The binder covers a largely helical face of its target, a DUF86 domain-containing protein from Caldicellulosiruptor. On this face, hydrophobic side chains lie among lysines, arginines, aspartates and asparagines. The binder is a helical miniprotein of 83 residues.

Target sequence: MTLNIDYDKVFQKIEFIKGNLAKLNQLKKIELEDFLNDFRNTESCKYLLQTSIEAIIDICNHIIARNNLGKPSTHADAIRILVKNNIISQEIAAQLVKMVKFRNRIVHLYFEVDNLTLYDILQNNLSDFDKFIDEITGKLAQ

Starting binder sequence: DAEETAREFLLLLDALFDEDGREPPPADEARARELYRRLAEAFRRGEGAEHFSGWSFFWLRAAGERFGEPDEAVERAVEERAR

Folding the sequences together gives this model.
Amino acid sequence: MTLNIDYDKVFQKIEFIKGNLAKLNQLKKIELEDFLNDFRNTESCKYLLQTSIEAIIDICNHIIARNNLGKPSTHADAIRILVKNNIISQEIAAQLVKMVKFRNRIVHLYFEVDNLTLYDILQNNLSDFDKFIDEITGKLAQ
Amino acid sequence: DAEETAREFLLLLDALFDEDGREPPPADEARARELYRRLAEAFRRGEGAEHFSGWSFFWLRAAGERFGEPDEAVERAVEERAR
């Protein structure tokens, strides 16, 4: 399937995610105790994760709209539409759904996010953003 | 086994934490409570944590808080992964 997309808009969002990942990788170098003891570490981590996930959602919705793939009722539904159309793999889609639900929880009210969980994501799951980028750019090169 | 328990629990997340705020069916909540307890027991044996990412661990902890029964084994597993 050849995708109809606004190339400049999609790559602008990808570059935004990559910029955020560079900052998240700087935060990753901070030792756990130091990370927990400074609200600037935890708050910037939340913001960078949130806005990166929002950029992923924007890319997904752009592809769906430009290719008339349906009308998602939720962000998770948008991800499932991309899987159905072989644009992303089921493997990354399963992680993306959990990421979107994470973003939905942290943007509503003053919900407290556990800072140990933030650090775990920071240490172990930044590659999920890279995997999404690789799958999208690989698909666009077809 | 712990892998299947984790997988089934994660399938129930949509029901537990509905995007529109709807309450889960009681059977789904009861099943998720049971699976949470089984996962906590597996974690005490040093098993099962490897089937969770940080994203999915966030939700496991949120479920424990929802149930009013956060388990120390689940909480400790997050700390161990962070190191």

All structures and outcomes here come from computation, and none has been measured. Each trial swaps binder residues in the current lead, the best design so far, which at first is the starting binder.

## Arginine at 59

What does Trp59Arg do in helix 4? Predicted affinity falls sharply, and the swap is dropped. Trp59 rests against the target's Lys101, Phe102 and Arg105, whereas the variant cannot be placed reliably. Arginine probably suits this spot poorly because it removes an aromatic face and brings positive charge between two positive neighbors.

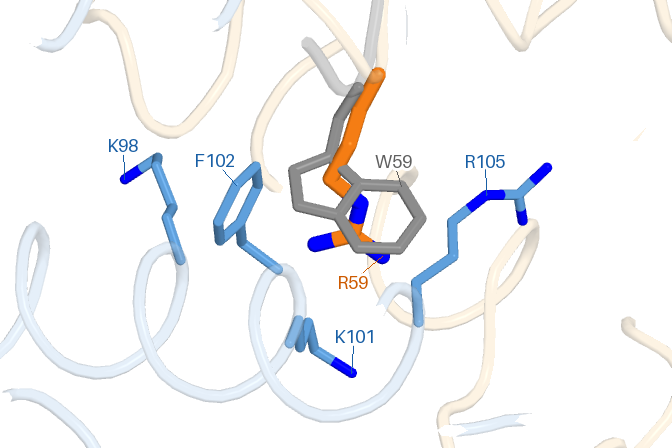
Trp59Arg laid onto the starting pose near target Lys98, Lys101, Phe102 and Arg105, with the old side chain gray, the new one orange and target residues blue. The close-ups each come from a single predicted structure, whose polar contacts are dashed; only those that persist from model to model count as bonds in the text.

## Positions 6 and 53

How does Ala6Arg + Ser53Asp fare? The pair is predicted to be helpful, and it becomes the current lead. In the loop before helix 4, Asp53 keeps serine's hydrogen bond to target Gln95, adds one to Asn125 and forms a salt bridge with Lys98, despite lying near the negative Asp128. Arg6, in helix 1, brings a like charge near Lys98. Aspartate seems the likelier contributor, but this trial cannot separate the two.

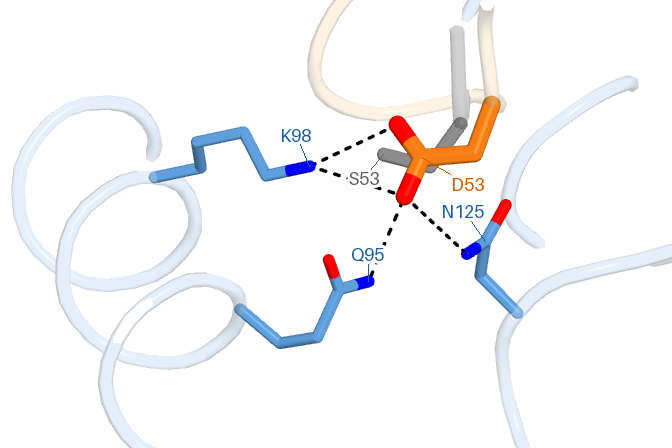
Ser53Asp with target Gln95, Lys98 and Asn125.

## Histidine at 55

Can Trp55His offer a substitute ring in helix 4? It is predicted to be very harmful and is discarded. Trp55 nestles among the target's Lys98, Met99, Phe102, Ile121, Asn125 and Phe129 and hydrogen-bonds to Asp128. With histidine, no dependable complex emerges, presumably because the smaller, more polar ring cannot fill this largely hydrophobic pocket.

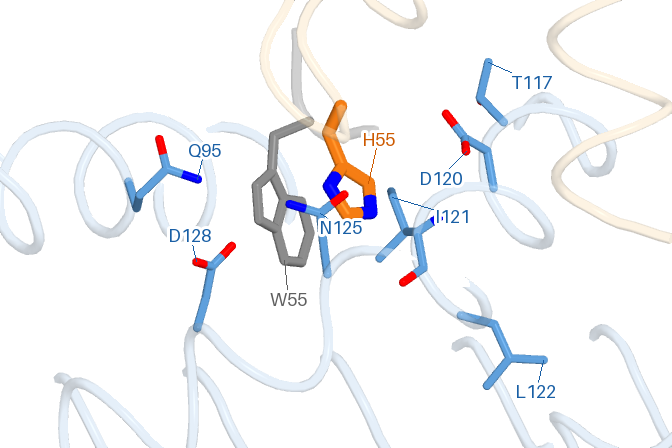
Trp55His laid onto the lead's pose, with target residues including Ile121, Asn125 and Asp128.

## Serine at 53

What happens with Asp53Ser while Arg6 stays? Predicted affinity falls, so aspartate is retained. Serine only grazes the target's Gln95, Lys98 and Asn125, losing the salt bridge and hydrogen bonds. This isolates a benefit from Asp53, probably through its charge and reach.

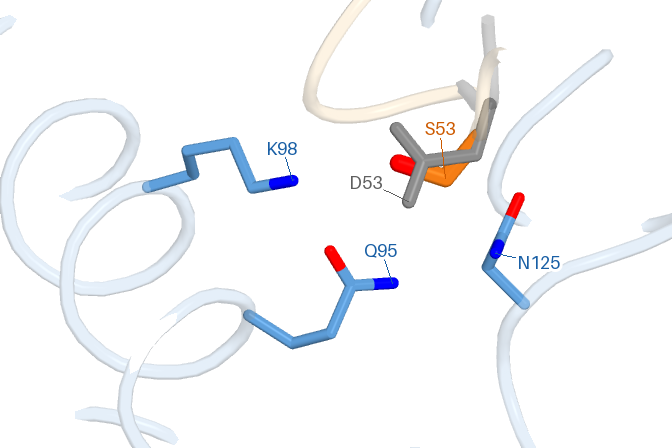
Asp53Ser with target Gln95, Lys98 and Asn125.

## Positions 13 and 58

What comes of Leu13Glu + Phe58Arg? Predicted affinity drops steeply, and neither swap is kept. Leu13, in helix 1, only brushes target Lys101, while Phe58, in helix 4, lies against Phe102, Arg105 and Thr117. The variant's placement is uncertain. Trading that ring for a positive charge near Arg105 is a plausible cause, though Glu13 may share the blame.

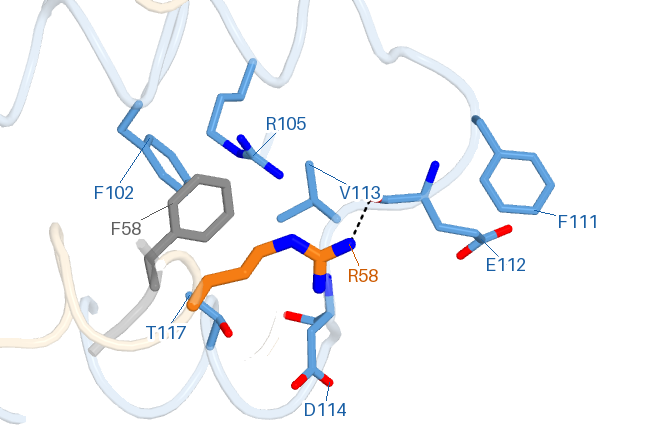
Phe58Arg with target residues including Phe102, Arg105 and Thr117.

## Glutamine at 83

Does Arg83Gln matter at the binder's tail? It is predicted to be harmless, with no real gain, so the lead stands. Arg83 touches target Leu32, and glutamine finds no lasting partner. That peripheral contact appears to be worth little.

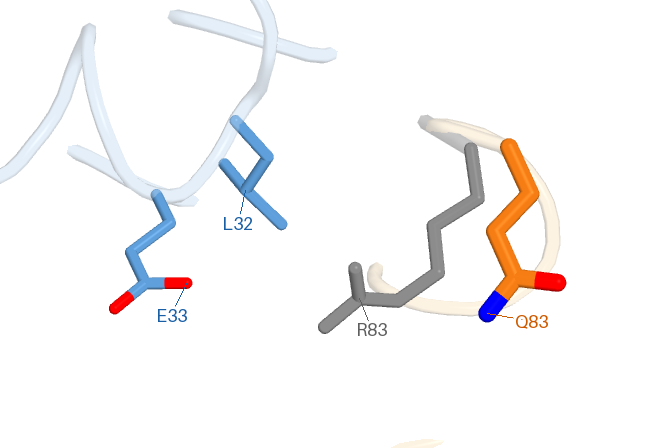
Arg83Gln with target Leu32 and Glu33.

## Positions 19 and 58

Where does Glu19Leu + Phe58Ala leave the design? Predicted affinity falls, and the pair is set aside. The loop residue Glu19 touches target Thr74 and hydrogen-bonds to Asn104, whereas leucine meets Tyr110 instead. Ala58 still reaches Phe102 but loses Arg105 and Thr117. Either loss could matter, and new binder contacts with target Phe111 do not make up for them.

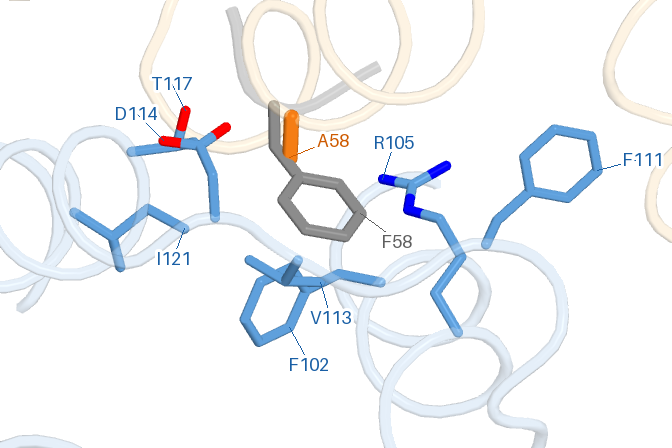
Phe58Ala with target residues including Phe102, Arg105 and Thr117.

## Positions 13 and 54

What is the effect of Leu13Ala + Gly54Ser? The combination is predicted to be harmful and is left behind. Ala13 sits against target Lys101. In helix 4, Ser54 keeps glycine's backbone hydrogen bond to Asn125 and adds side-chain bonds to Asp120 and Asn125. However, the binder's Trp55 loses target Phe129, and its Trp59 loses Phe102. Serine may nudge the helix out of place, although neither swap is tested alone.

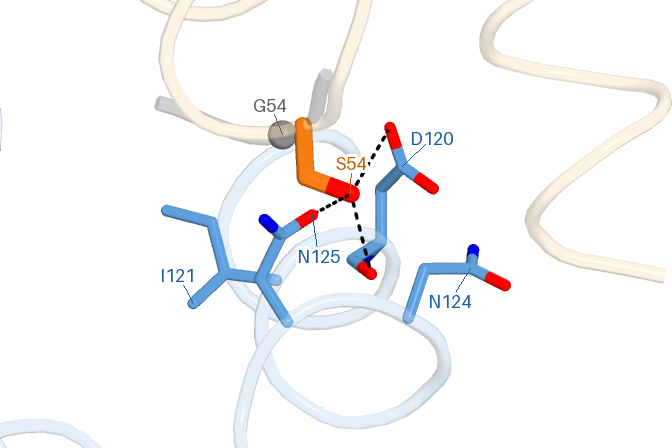
Gly54Ser with target Asp120, Ile121, Asn124 and Asn125.

## Threonine at 78

How does helix 5 respond to Val78Thr? Predicted affinity holds about level, and valine stays. Val78 touches the target's Leu116 and Thr117, while threonine keeps only Leu116. Their similar branched shapes may explain the tolerance.

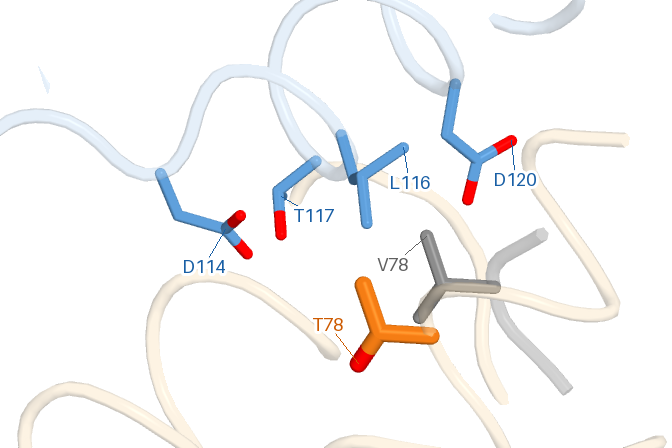
Val78Thr with target Asp114, Leu116, Thr117 and Asp120.

## Leucine at 58

What about Phe58Leu on its own? This swap is predicted to be harmful, so phenylalanine remains. Leucine keeps the target's Phe102 and Thr117 but loses Arg105, and the binder's Trp55 parts from Phe129. Hydrophobicity alone seems insufficient here: a broad ring may be needed to reach the arginine, which fits the earlier alanine and arginine variants.

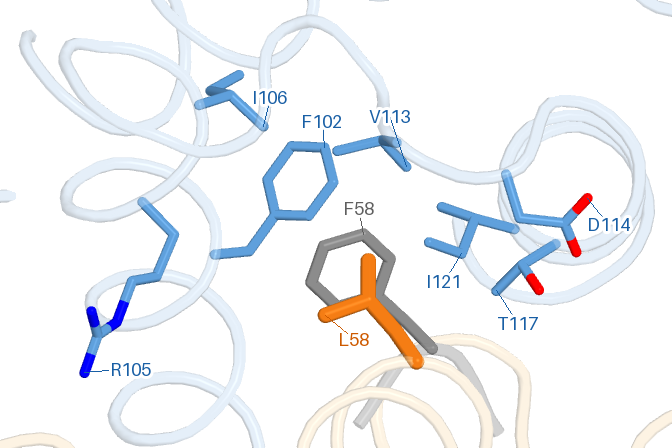
Phe58Leu with target residues including Phe102, Arg105 and Thr117.

## Glutamine at 81

What follows from Arg81Gln in helix 5? Predicted affinity rises, and the variant becomes the current lead. Arginine's salt bridge with target Asp120 gives way to a hydrogen bond, while the backbone bond to Asn124 persists. Elsewhere, binder Asp14 loses a salt bridge with Arg80, and binder Glu19 loses Thr74. These contacts do not explain the gain.

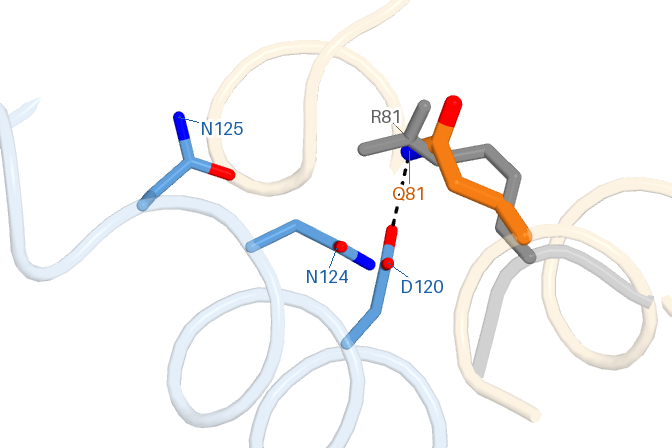
Arg81Gln with target Asp120, Asn124 and Asn125.

## Tryptophan at 19

How does the loop take Glu19Trp? Predicted affinity falls a long way, and glutamate is kept. Tryptophan leans against the target's His75 and Asn104 but gives up the hydrogen bond to Asn104. This polar edge of the site may prefer a flexible, charged side chain to a hydrophobic one, in keeping with the earlier leucine variant.

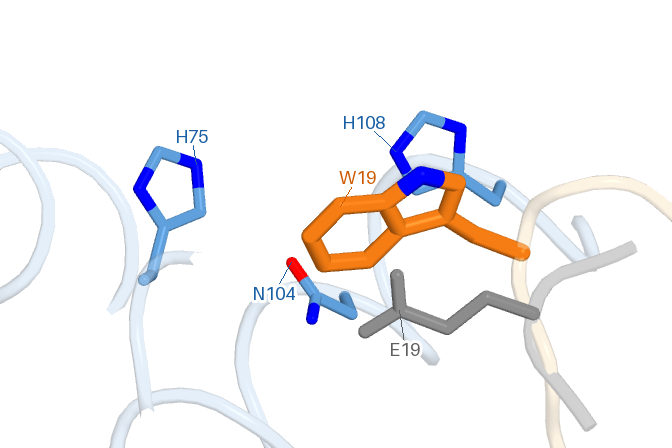
Glu19Trp with target His75, Asn104 and His108.

## Phenylalanine at 59

What does Trp59Phe bring? It is predicted to be helpful and joins the current lead. Phenylalanine keeps the target's Lys101 and Phe102 while letting go of Arg105. The binder's Leu13 and the backbone of its Phe17 now engage Lys101, and its Glu19 hydrogen-bonds to Thr74 instead of Asn104. Unlike arginine, phenylalanine preserves an uncharged aromatic face, and its smaller size may let neighbors settle closer.

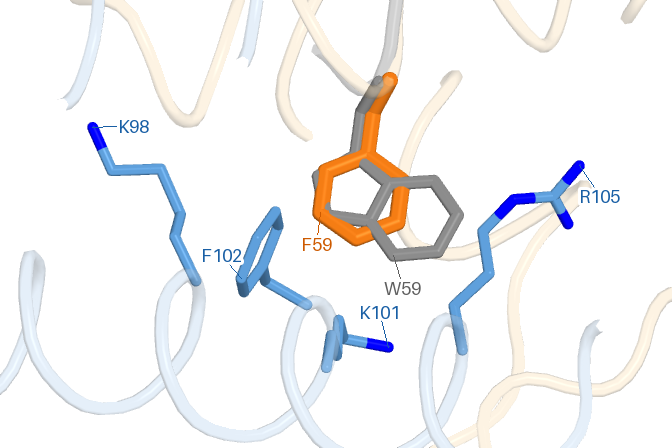
Trp59Phe with target Lys98, Lys101, Phe102 and Arg105.

## Position 53 revisited

How does Asp53Ser fare with Gln81 and Phe59 in place? This time it is predicted to be very harmful, and aspartate stays. Serine forfeits the hydrogen bond to target Gln95 and the salt bridge with Lys98. Those interactions apparently outweigh any repulsion between the binder's aspartate and target Asp128.

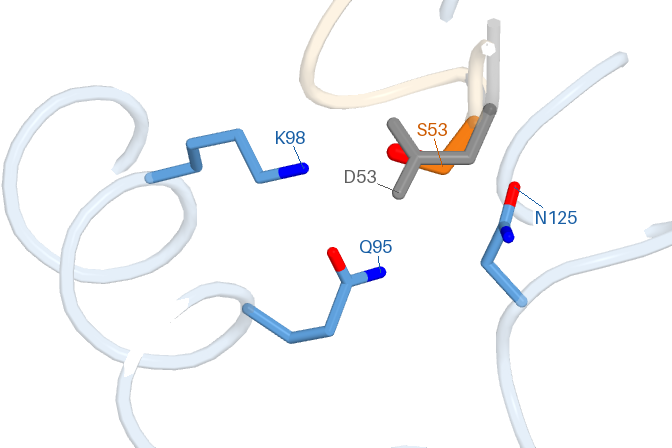
Asp53Ser with target Gln95, Lys98 and Asn125.

## Positions 34 and 50

What does Glu34Ala + Glu50Arg do in helices 2 and 3? Predicted affinity falls, and the lead is unchanged. Neither position has a steady target partner before or after, so contacts offer no explanation. The binder's more positive overall charge, or a change within its fold, might be responsible.

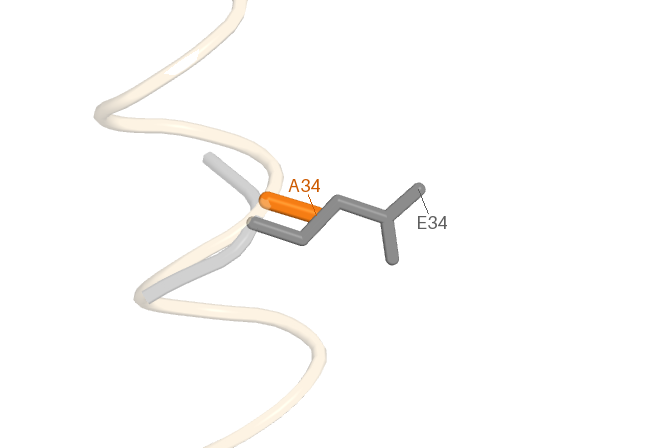
Glu34Ala, with no target residue close enough to be drawn.

## Positions 20 and 57

What results from Asp20Leu + Phe57Ile? The pair is predicted to be severely harmful and is not adopted. The loop residue Asp20 only skims the target's Asn104 and His108, as Phe57 in helix 4 does Thr117 and Asp120, yet the variant has no trustworthy placement. Either residue might support the binder's own shape, but their effects cannot be separated.

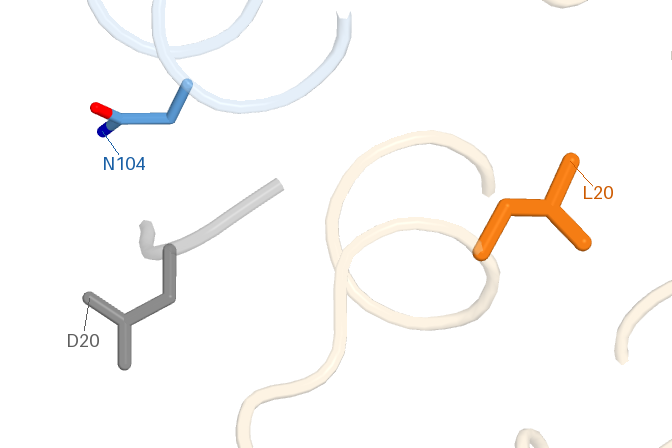
Asp20Leu laid onto the lead's pose beside target Asn104.

## What this target wants

The best design overall carries Ala6Arg + Ser53Asp + Trp59Phe + Arg81Gln. It is predicted to bind far better than the start, with a confidently modelled interface.

Final binder sequence: DAEETRREFLLLLDALFDEDGREPPPADEARARELYRRLAEAFRRGEGAEHFDGWSFFFLRAAGERFGEPDEAVERAVEEQAR

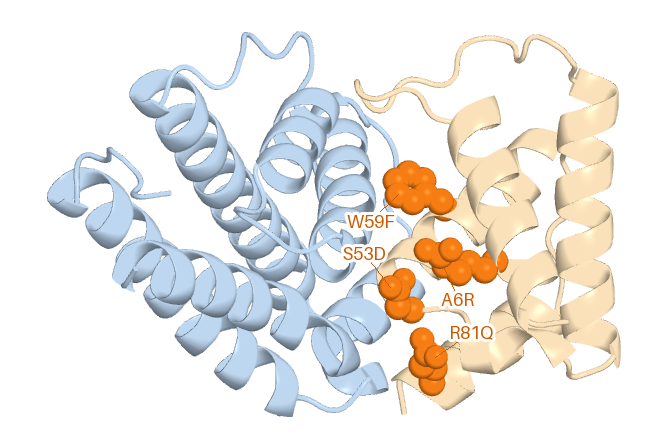
The final complex, with the target pale blue, the binder pale orange and side chains that differ from the start as orange spheres.

The predictions favor an aromatic core on helix 4, gathered around target Phe102: tryptophan at 55 to fill the pocket by Met99, Ile121 and Phe129, phenylalanine at 58 to reach Arg105, and phenylalanine at 59 against Lys101. Around this core they favor aspartate at 53 for target Lys98 and Gln95, glutamine at 81 for Asp120, and glutamate at 19, which in the final model meets Thr74, Arg80 and Asn104. Binder positions 78 and 83 tolerate the swaps tried, and the value of Arg6 is unresolved.

The predictions argue against histidine at 55, leucine at 58, arginine at 59, serine at 53 and tryptophan at 19. On the weaker evidence of paired swaps, they also favor keeping Gly54 and taking care with Asp20, Glu34, Glu50 and Phe57, even though these last residues make little or no contact with the target.